Scientist: The binder covers a target surface of strands, neighbouring loops and part of a helix. The target is the minor tail protein gp31 C-terminal domain-containing protein from Brucella anthropi, or possibly one domain of it.

Target sequence: MADDPKMDGYIPLQQVIDTDQDESSRRIRDMPYGKRKEEIQFSTLVLTFDETGTGFESPALVVVLTNTGYAEVNIYGHTLEGQFVLKSAIPSVLQPGETASVSVAFKPTTIGPRTGSLYIDTGDAAGDELVQLIGLAVAGDLGIPATDSIQAILKMTQSDYNALTVKDAQTLYIIVG

Starting minibinder, 64 residues: GNEYDVKTYYPSKDGKQYLSIRLTVKNPQGKINTYRFPVELVKEEQTIRLVHADFEVEITARLQ

This is the structural model for those sequences.
């Protein structure tokens, strides 16, 4: 088996083994079989956010970037589109086997289904570079309900609630403190 | 009678963290109404109670 200078970061496994009789004396070789020179894999290609009120920011979700290649991968920048925000730094370089966690939150300003994307500029590296972002924006607050059982919604302390001489059967009380 | 469902999540706004409570009420005719109430969290752990003639729910919320 010869070292192949034509390999573009990928070594076919079939070229490694050509005789059984020699295997007993083989040394462990530091060769990058089955790997691209530069390659990034993402833990997911989609982040789906829970319903989030307009004017609020969701909890962040994470995509993990892994350099699955055998050489360092430079990250030259990123592009974040849509009503989403980046909540972590993105490294400028990942060494072979190194990981980075990239956190994104949903921060809608308009009601309805929202989509976006996070593009990671990995240069000529193979693998993943784009994460789709999906969220549903809802109203941050709702008005008084129009149901038979709830006619009003009142927010108050426990002390204020206890002080009520009459508790209305058609009122939802939200007790904080 | 009515069916009540409560769900929670933890949004933020202007550097403050909230518990957002989603209440879904389904009446006997099948009509569904959904209500959302953000409650600012100011302690590491705090209790929020929803109290109504038909149901009561206690939620213990923690800063994330």
């Amino acid at each position: 088996m010869a070292d192949d200078p034509k390999m573009d970061g990928y070594i076919p496994l079939q070229q490694v083994i050509d005789t059984d009789q020699d295997e007993s004396s083989r040394r462990i070789r530091d060769m990058p079989y089955g790997k691209r020179k530069e390659e990034i894999q993402f833990s997911t290609l989609v982040l789906t956010f829970d319903e989030t009120g307009t004017g609020f920011e969701s909890p962040a979700l994470v995509v993990v970037l892994t350099n699955t290649g055998y050489a360092e991968v430079n990250i030259y920048g990123h592009t974040l589109e849509g009503q989403f925000v980046l909540k972590s730094a993105i490294p400028s370089v990942l060494q072979p086997g190194e990981t980075a966690s990239v956190s994104v939150a949903f921060k809608p300003t308009t009601i309805g289904p929202r989509t976006g994307s996070l593009y990671i500029d990995t240069g000529d590296a193979a693998g993943d570079e784009l994460v789709q972002l999906i969220g549903l924006a809802v109203a941050g607050d709702l008005g008084i309900p129009a149901t038979d059982s709830i006619q009003a919604i009142l927010k108050m302390t426990q002390s204020d609630y206890n002080a009520l001489t009459v508790k209305d059967a058609q009122t939802l009380y939200i007790i904080v403190g | 009678g009515n069916e009540y469902d409560v769900k929670t999540y933890y949004p933020s706004k202007d550097g403050k963290q909230y518990l957002s409570i989603r209440l879904t009420v389904k009446n006997p005719q099948g009509k569904i109404n959904t209500y959302r109430f953000p409650v600012e969290l100011v302690k590491e752990e705090q209790t929020i109670r929803l109290v109504h003639a038909d149901f009561e729910v206690e939620i213990t919320a923690r800063l994330q």

Colleague: The structures, like every change in binding, come from computation rather than measurement. Each step makes one or more replacements in the running best.

Scientist: Is predicted binding gained or reduced with S to T at position 12?

Colleague: Neither; it's about the same, so the starting design stays. In binder strand 1, both residues form a backbone hydrogen bond with the backbone of target E57, which probably makes the extra methyl group unimportant.

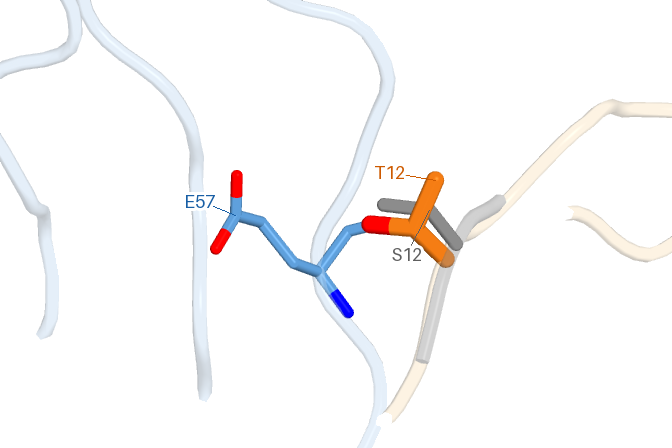
S to T at position 12 beside target E57, with the old side chain gray, the new one orange and the target blue. The close-ups each come from a single predicted structure, whose polar contacts are dashed; the description keeps to bonds found in a majority of the models.

Scientist: Does E to I at position 45 sacrifice binding strength?

Colleague: No, predicted strength is roughly preserved, and the replacement isn't kept. Neither side chain at this strand 4 position touches the target steadily. Contacts appear elsewhere, including binder V25 against target T147, without evident benefit.

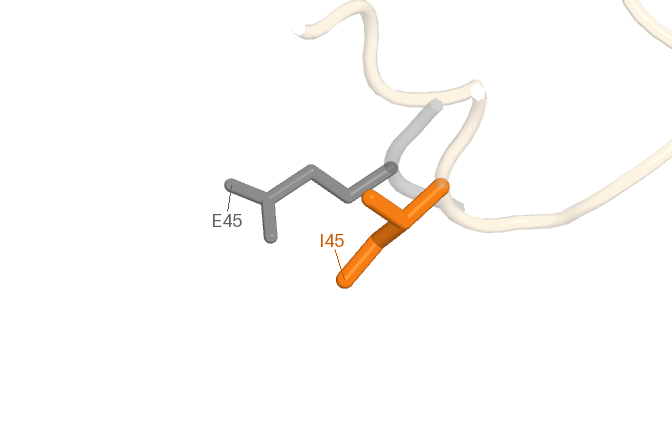
E to I at position 45, with no target residue near enough to draw.

Scientist: With Y to F at position 10, does the variant bind less or more avidly than the running best?

Colleague: About equally avidly in the prediction, so tyrosine stays. From strand 1, it only grazes target E57, S58 and P59, while phenylalanine grazes P59. The hydroxyl seems to contribute little.

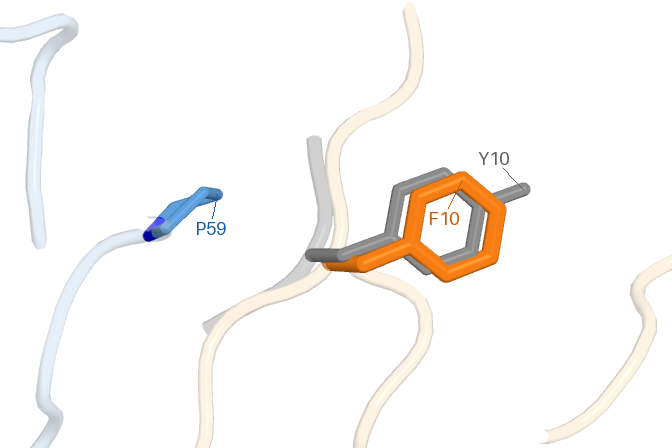
Y to F at position 10, near target P59.

Scientist: Is binding gained or reduced with V to I at position 51?

Colleague: Neither; computed binding is essentially unchanged, and valine remains. Both residues, in strand 4, pair with the backbone of target Y173 and rest against Y161. The longer isoleucine also reaches target I175, but added contact needn't bring a gain.

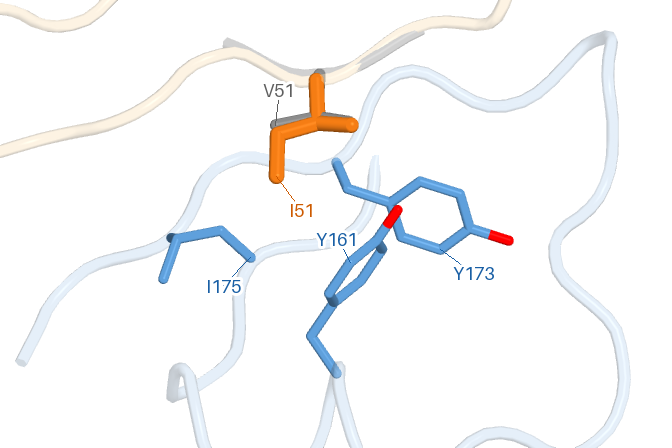
V to I at position 51, with target Y161, Y173 and I175.

Scientist: Does Y to I at position 35 sacrifice binding strength?

Colleague: No, predicted strength improves, and this becomes the running best. In strand 3, tyrosine lies against target P145 and I153, whereas isoleucine meets P145 and I150. A compact, branched hydrocarbon may suit this nonpolar patch better. The gain comes even though binder V39 and F55 lose their packing against target V176 and L172, respectively.

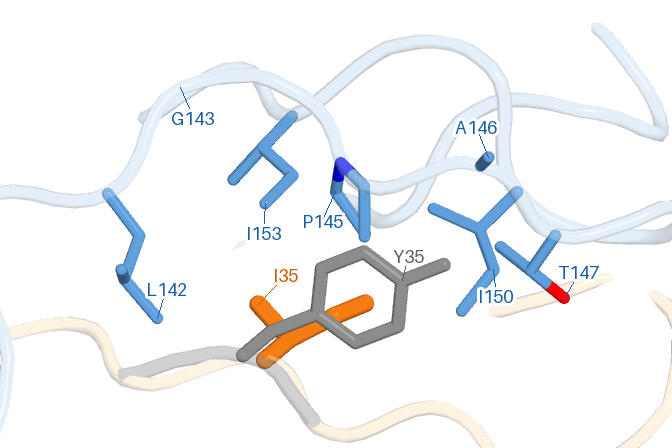
Y to I at position 35, among target residues including P145, I150 and I153.

Scientist: Take P to A at position 11, S to T at position 12 and R to A at position 22 together. Does that variant bind less or more avidly?

Colleague: More avidly, by prediction, and all three carry forward. In strand 1, alanine keeps proline's contact with target F56, and threonine keeps the backbone bond to target E57. Shortening position 22, in strand 2, removes a salt bridge to target E51, and binder Y9 also loses its hydrogen bond to that residue. These contacts don't explain the gain. Threonine alone makes little difference earlier, and neither alanine is tested separately.

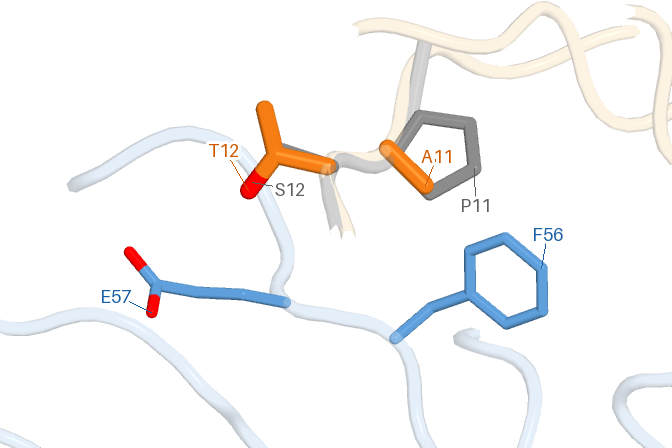
P to A at position 11 and S to T at position 12, with target F56 and E57.

Scientist: Is binding gained or reduced with I to E at position 48, R to Y at position 49 and H to L at position 52?

Colleague: Greatly reduced in the prediction, so none is kept. In the running best, these strand 4 residues all engage the target: I48 touches target V176, R49 hydrogen-bonds to target Q158 and I175, and H52 bonds to the backbones of target S149 and A169. The variant can't be placed reliably. A charge facing valine and the loss of histidine's polar ring are plausible causes, but they can't be separated.

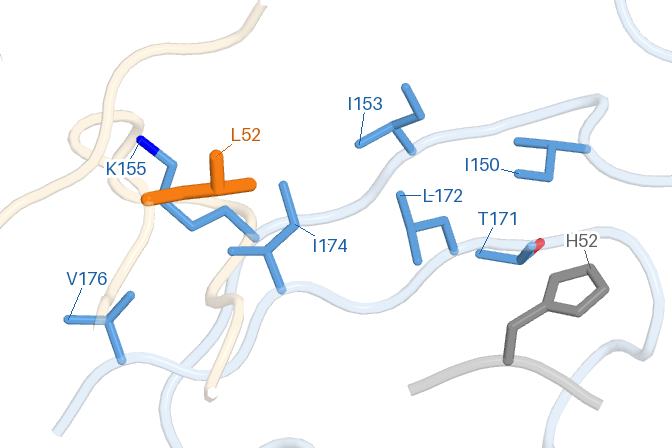
H to L at position 52, overlaid on the earlier design's pose, with target residues including I150, L172 and I174.

Scientist: Does I to Y at position 35 sacrifice binding strength in the current design?

Colleague: Yes, predicted strength is sacrificed, so isoleucine stays. Here it touches target I150, while tyrosine also reaches P145, T147 and I153 and hydrogen-bonds to T147. Elsewhere, new contacts form, but binder Y4 loses its bond to target S149. The ring may shift how the binder sits, though the contacts alone don't account for the decline.

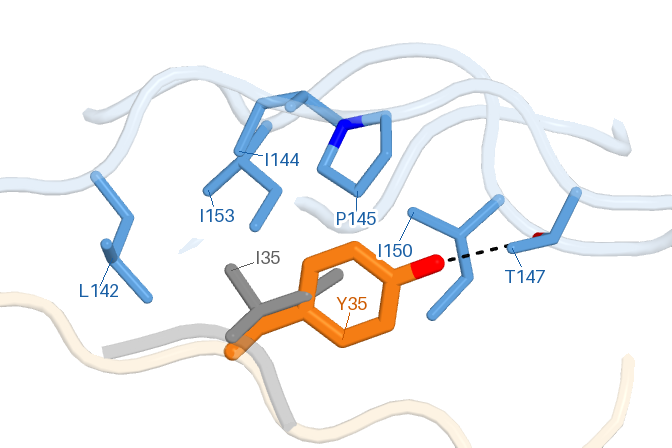
I to Y at position 35, with target residues including P145, T147, I150 and I153.

Scientist: With F to I at position 37, is binding less or more avid than in the running best?

Colleague: More avid, as modelled, and the replacement is kept. This strand 3 side chain trades target L142 and L172 for I153 while retaining I174. Backbone hydrogen bonds also appear from binder P38 to target K155 and from binder T47 to target G177. Isoleucine may let the neighbouring backbone settle more favorably.

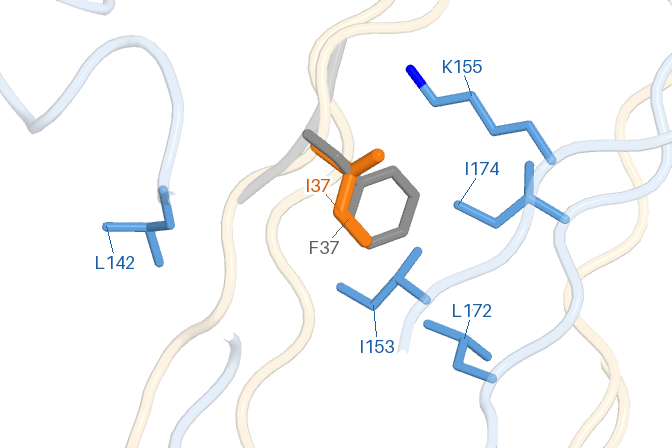
F to I at position 37, with target L142, I153, K155, L172 and I174.

Scientist: Is binding gained or reduced with K to R at position 43, R to F at position 49 and F to R at position 55?

Colleague: Predicted binding is reduced, and the running best stands. Phenylalanine at 49 preserves the backbone pairing and packing with target I175 but cannot supply arginine's hydrogen bond to target Q158. Loop position 43 only brushes target G177 either way, and position 55, in strand 5, loses a faint contact with target L172. The missing Q158 bond may matter, but this step doesn't isolate it.

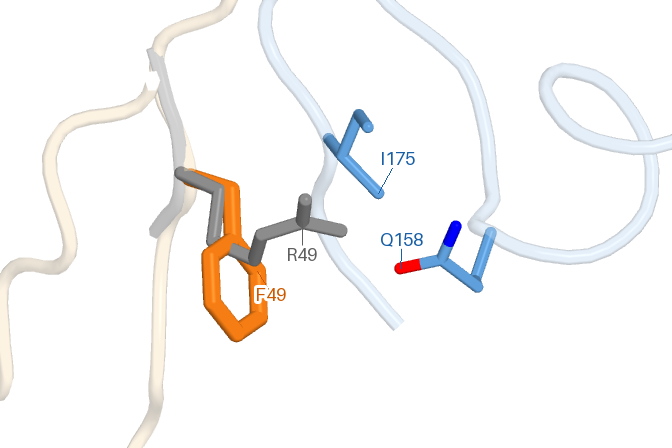
R to F at position 49, with target Q158 and I175.

Scientist: Do Y to L at position 4, L to A at position 23 and L to Q at position 50 sacrifice binding strength?

Colleague: Yes, a great deal of predicted strength, and all are discarded. Beforehand, binder Y4 in strand 1 hydrogen-bonds to target S149, binder L23 in strand 2 skims target I150 and L172, and binder L50 in strand 4 sits against L172. The variant has no dependable bound arrangement. I can only infer that removing a hydroxyl and thinning the nonpolar surface are harmful in combination.

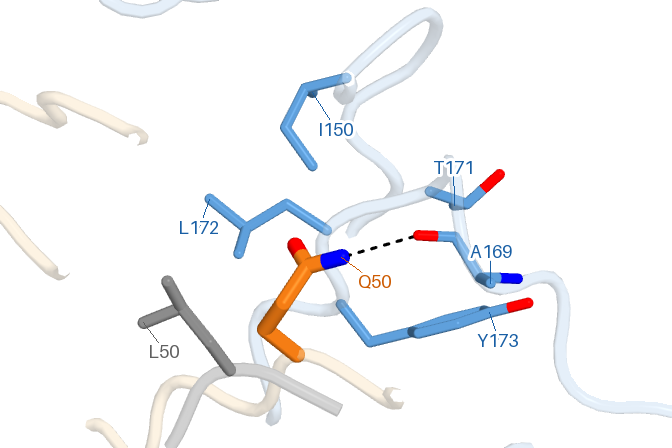
L to Q at position 50, with target residues including I150, L172 and Y173.

Scientist: Does the variant with Y to W at position 9 bind less or more avidly?

Colleague: Less avidly, by prediction, so it's dropped. Tyrosine in strand 1 lies across target D50 and E51. Tryptophan keeps the E51 contact and adds a hydrogen bond to its backbone, but leaves D50. The larger ring may fit this loop less well.

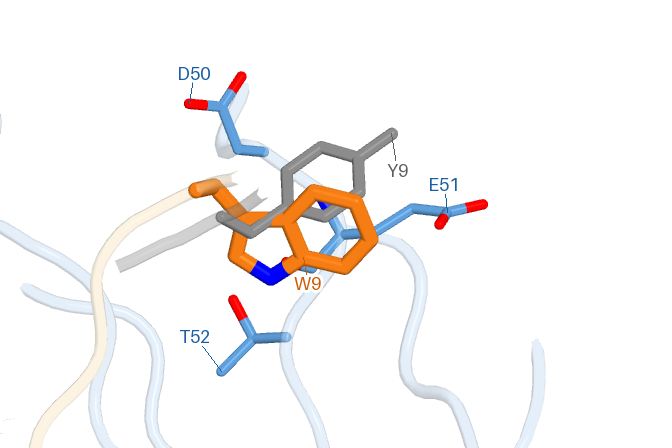
Y to W at position 9, with target D50, E51 and T52.

Scientist: Is binding gained or reduced with Y to F at position 9, I to Y at position 37 and A to I at position 53?

Colleague: Gained in the prediction, and all three enter the running best. Position 9 still covers target D50 and E51, and loop position 53 still meets target A169. Tyrosine at 37 keeps target I153 and I174 and adds packing against K155. Binder I35 and V51 gain packing too, although the backbone bonds from binder P38 and T47 disappear. Better side-chain fit may outweigh those losses, but no single replacement earns the credit.

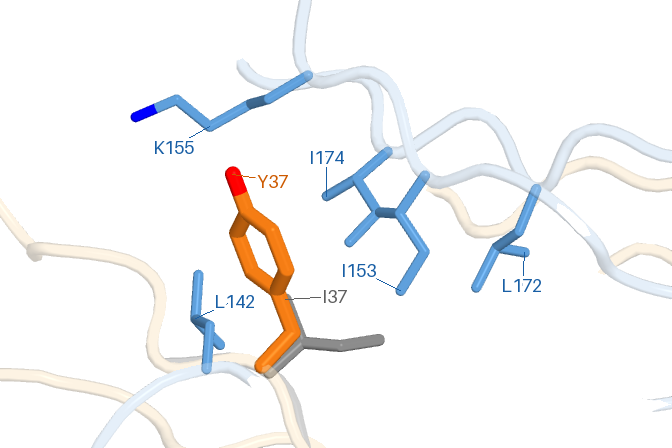
I to Y at position 37, with target residues including I153, K155 and I174.

Scientist: With those in place, does I to Y at position 35 sacrifice binding strength?

Colleague: Yes, computed strength falls sharply, and isoleucine is retained. It nestles against target P145, I150 and I153. Tyrosine touches target P145 and T147 and bonds to the P145 backbone, but leaves both isoleucines. The hydrogen bond apparently can't make up for a poorer nonpolar fit.

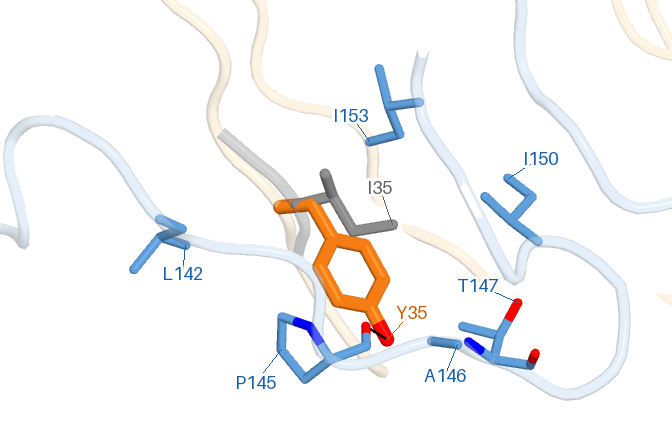
I to Y at position 35, with target residues including P145, T147, I150 and I153.

Scientist: With Y to F at position 37, does the variant bind less or more avidly than the running best?

Colleague: Less avidly, as modelled, so tyrosine stays. Without the hydroxyl, the ring keeps target I174 but meets L142 and L172 instead of I153 and K155. Isoleucine and tyrosine each outperform phenylalanine while reaching I153, which suggests that where the side chain settles matters more than its size.

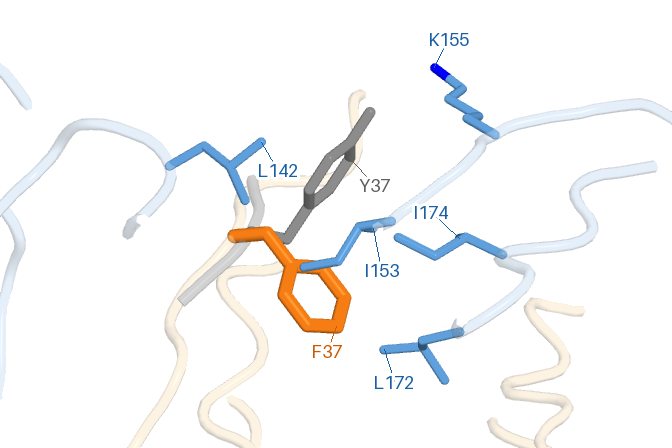
Y to F at position 37, with target L142, I153, K155, L172 and I174.

Scientist: Which design is best overall?

Colleague: The one carrying F9, A11, T12, A22, I35, Y37 and I53. It is predicted to bind far better than the start, with a confidently modelled interface.

Final sequence: GNEYDVKTFYATKDGKQYLSIALTVKNPQGKINTIRYPVELVKEEQTIRLVHIDFEVEITARLQ

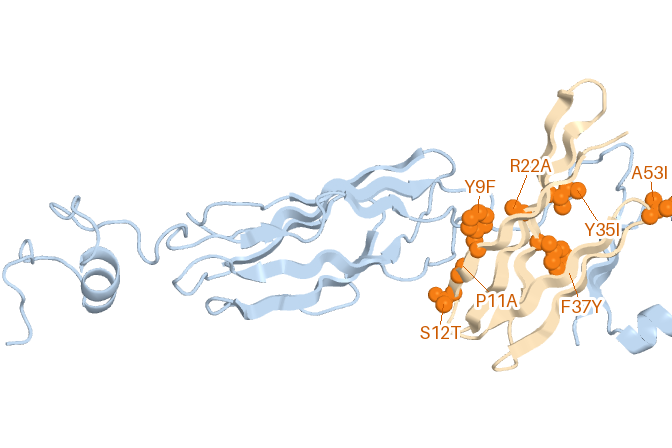
The final complex, with the target pale blue, the binder pale orange and side chains that differ from the start as orange spheres.

Scientist: What does this target want from a binder?

Colleague: The clearest preferences lie in strand 3. The predictions favor compact, nonpolar isoleucine at 35, against target P145, I150 and I153, over tyrosine in every background tried. At 37 they favor tyrosine or isoleucine over phenylalanine, facing target I153 and I174.

In strand 4, which pairs with the backbone of target Y173 and I175, they favor keeping nonpolar residues at 48 and 50 and hydrogen-bonding R49 and H52. Those preferences, like that for binder Y4 beside target S149, rest on grouped replacements. Position 51 accepts valine or isoleucine.

Against target D50 and E51, they favor tyrosine or phenylalanine at binder position 9 over tryptophan. They also argue against choosing a bulky side chain merely for an extra hydrogen bond, since at both 9 and 35 that bond accompanies weaker predicted binding.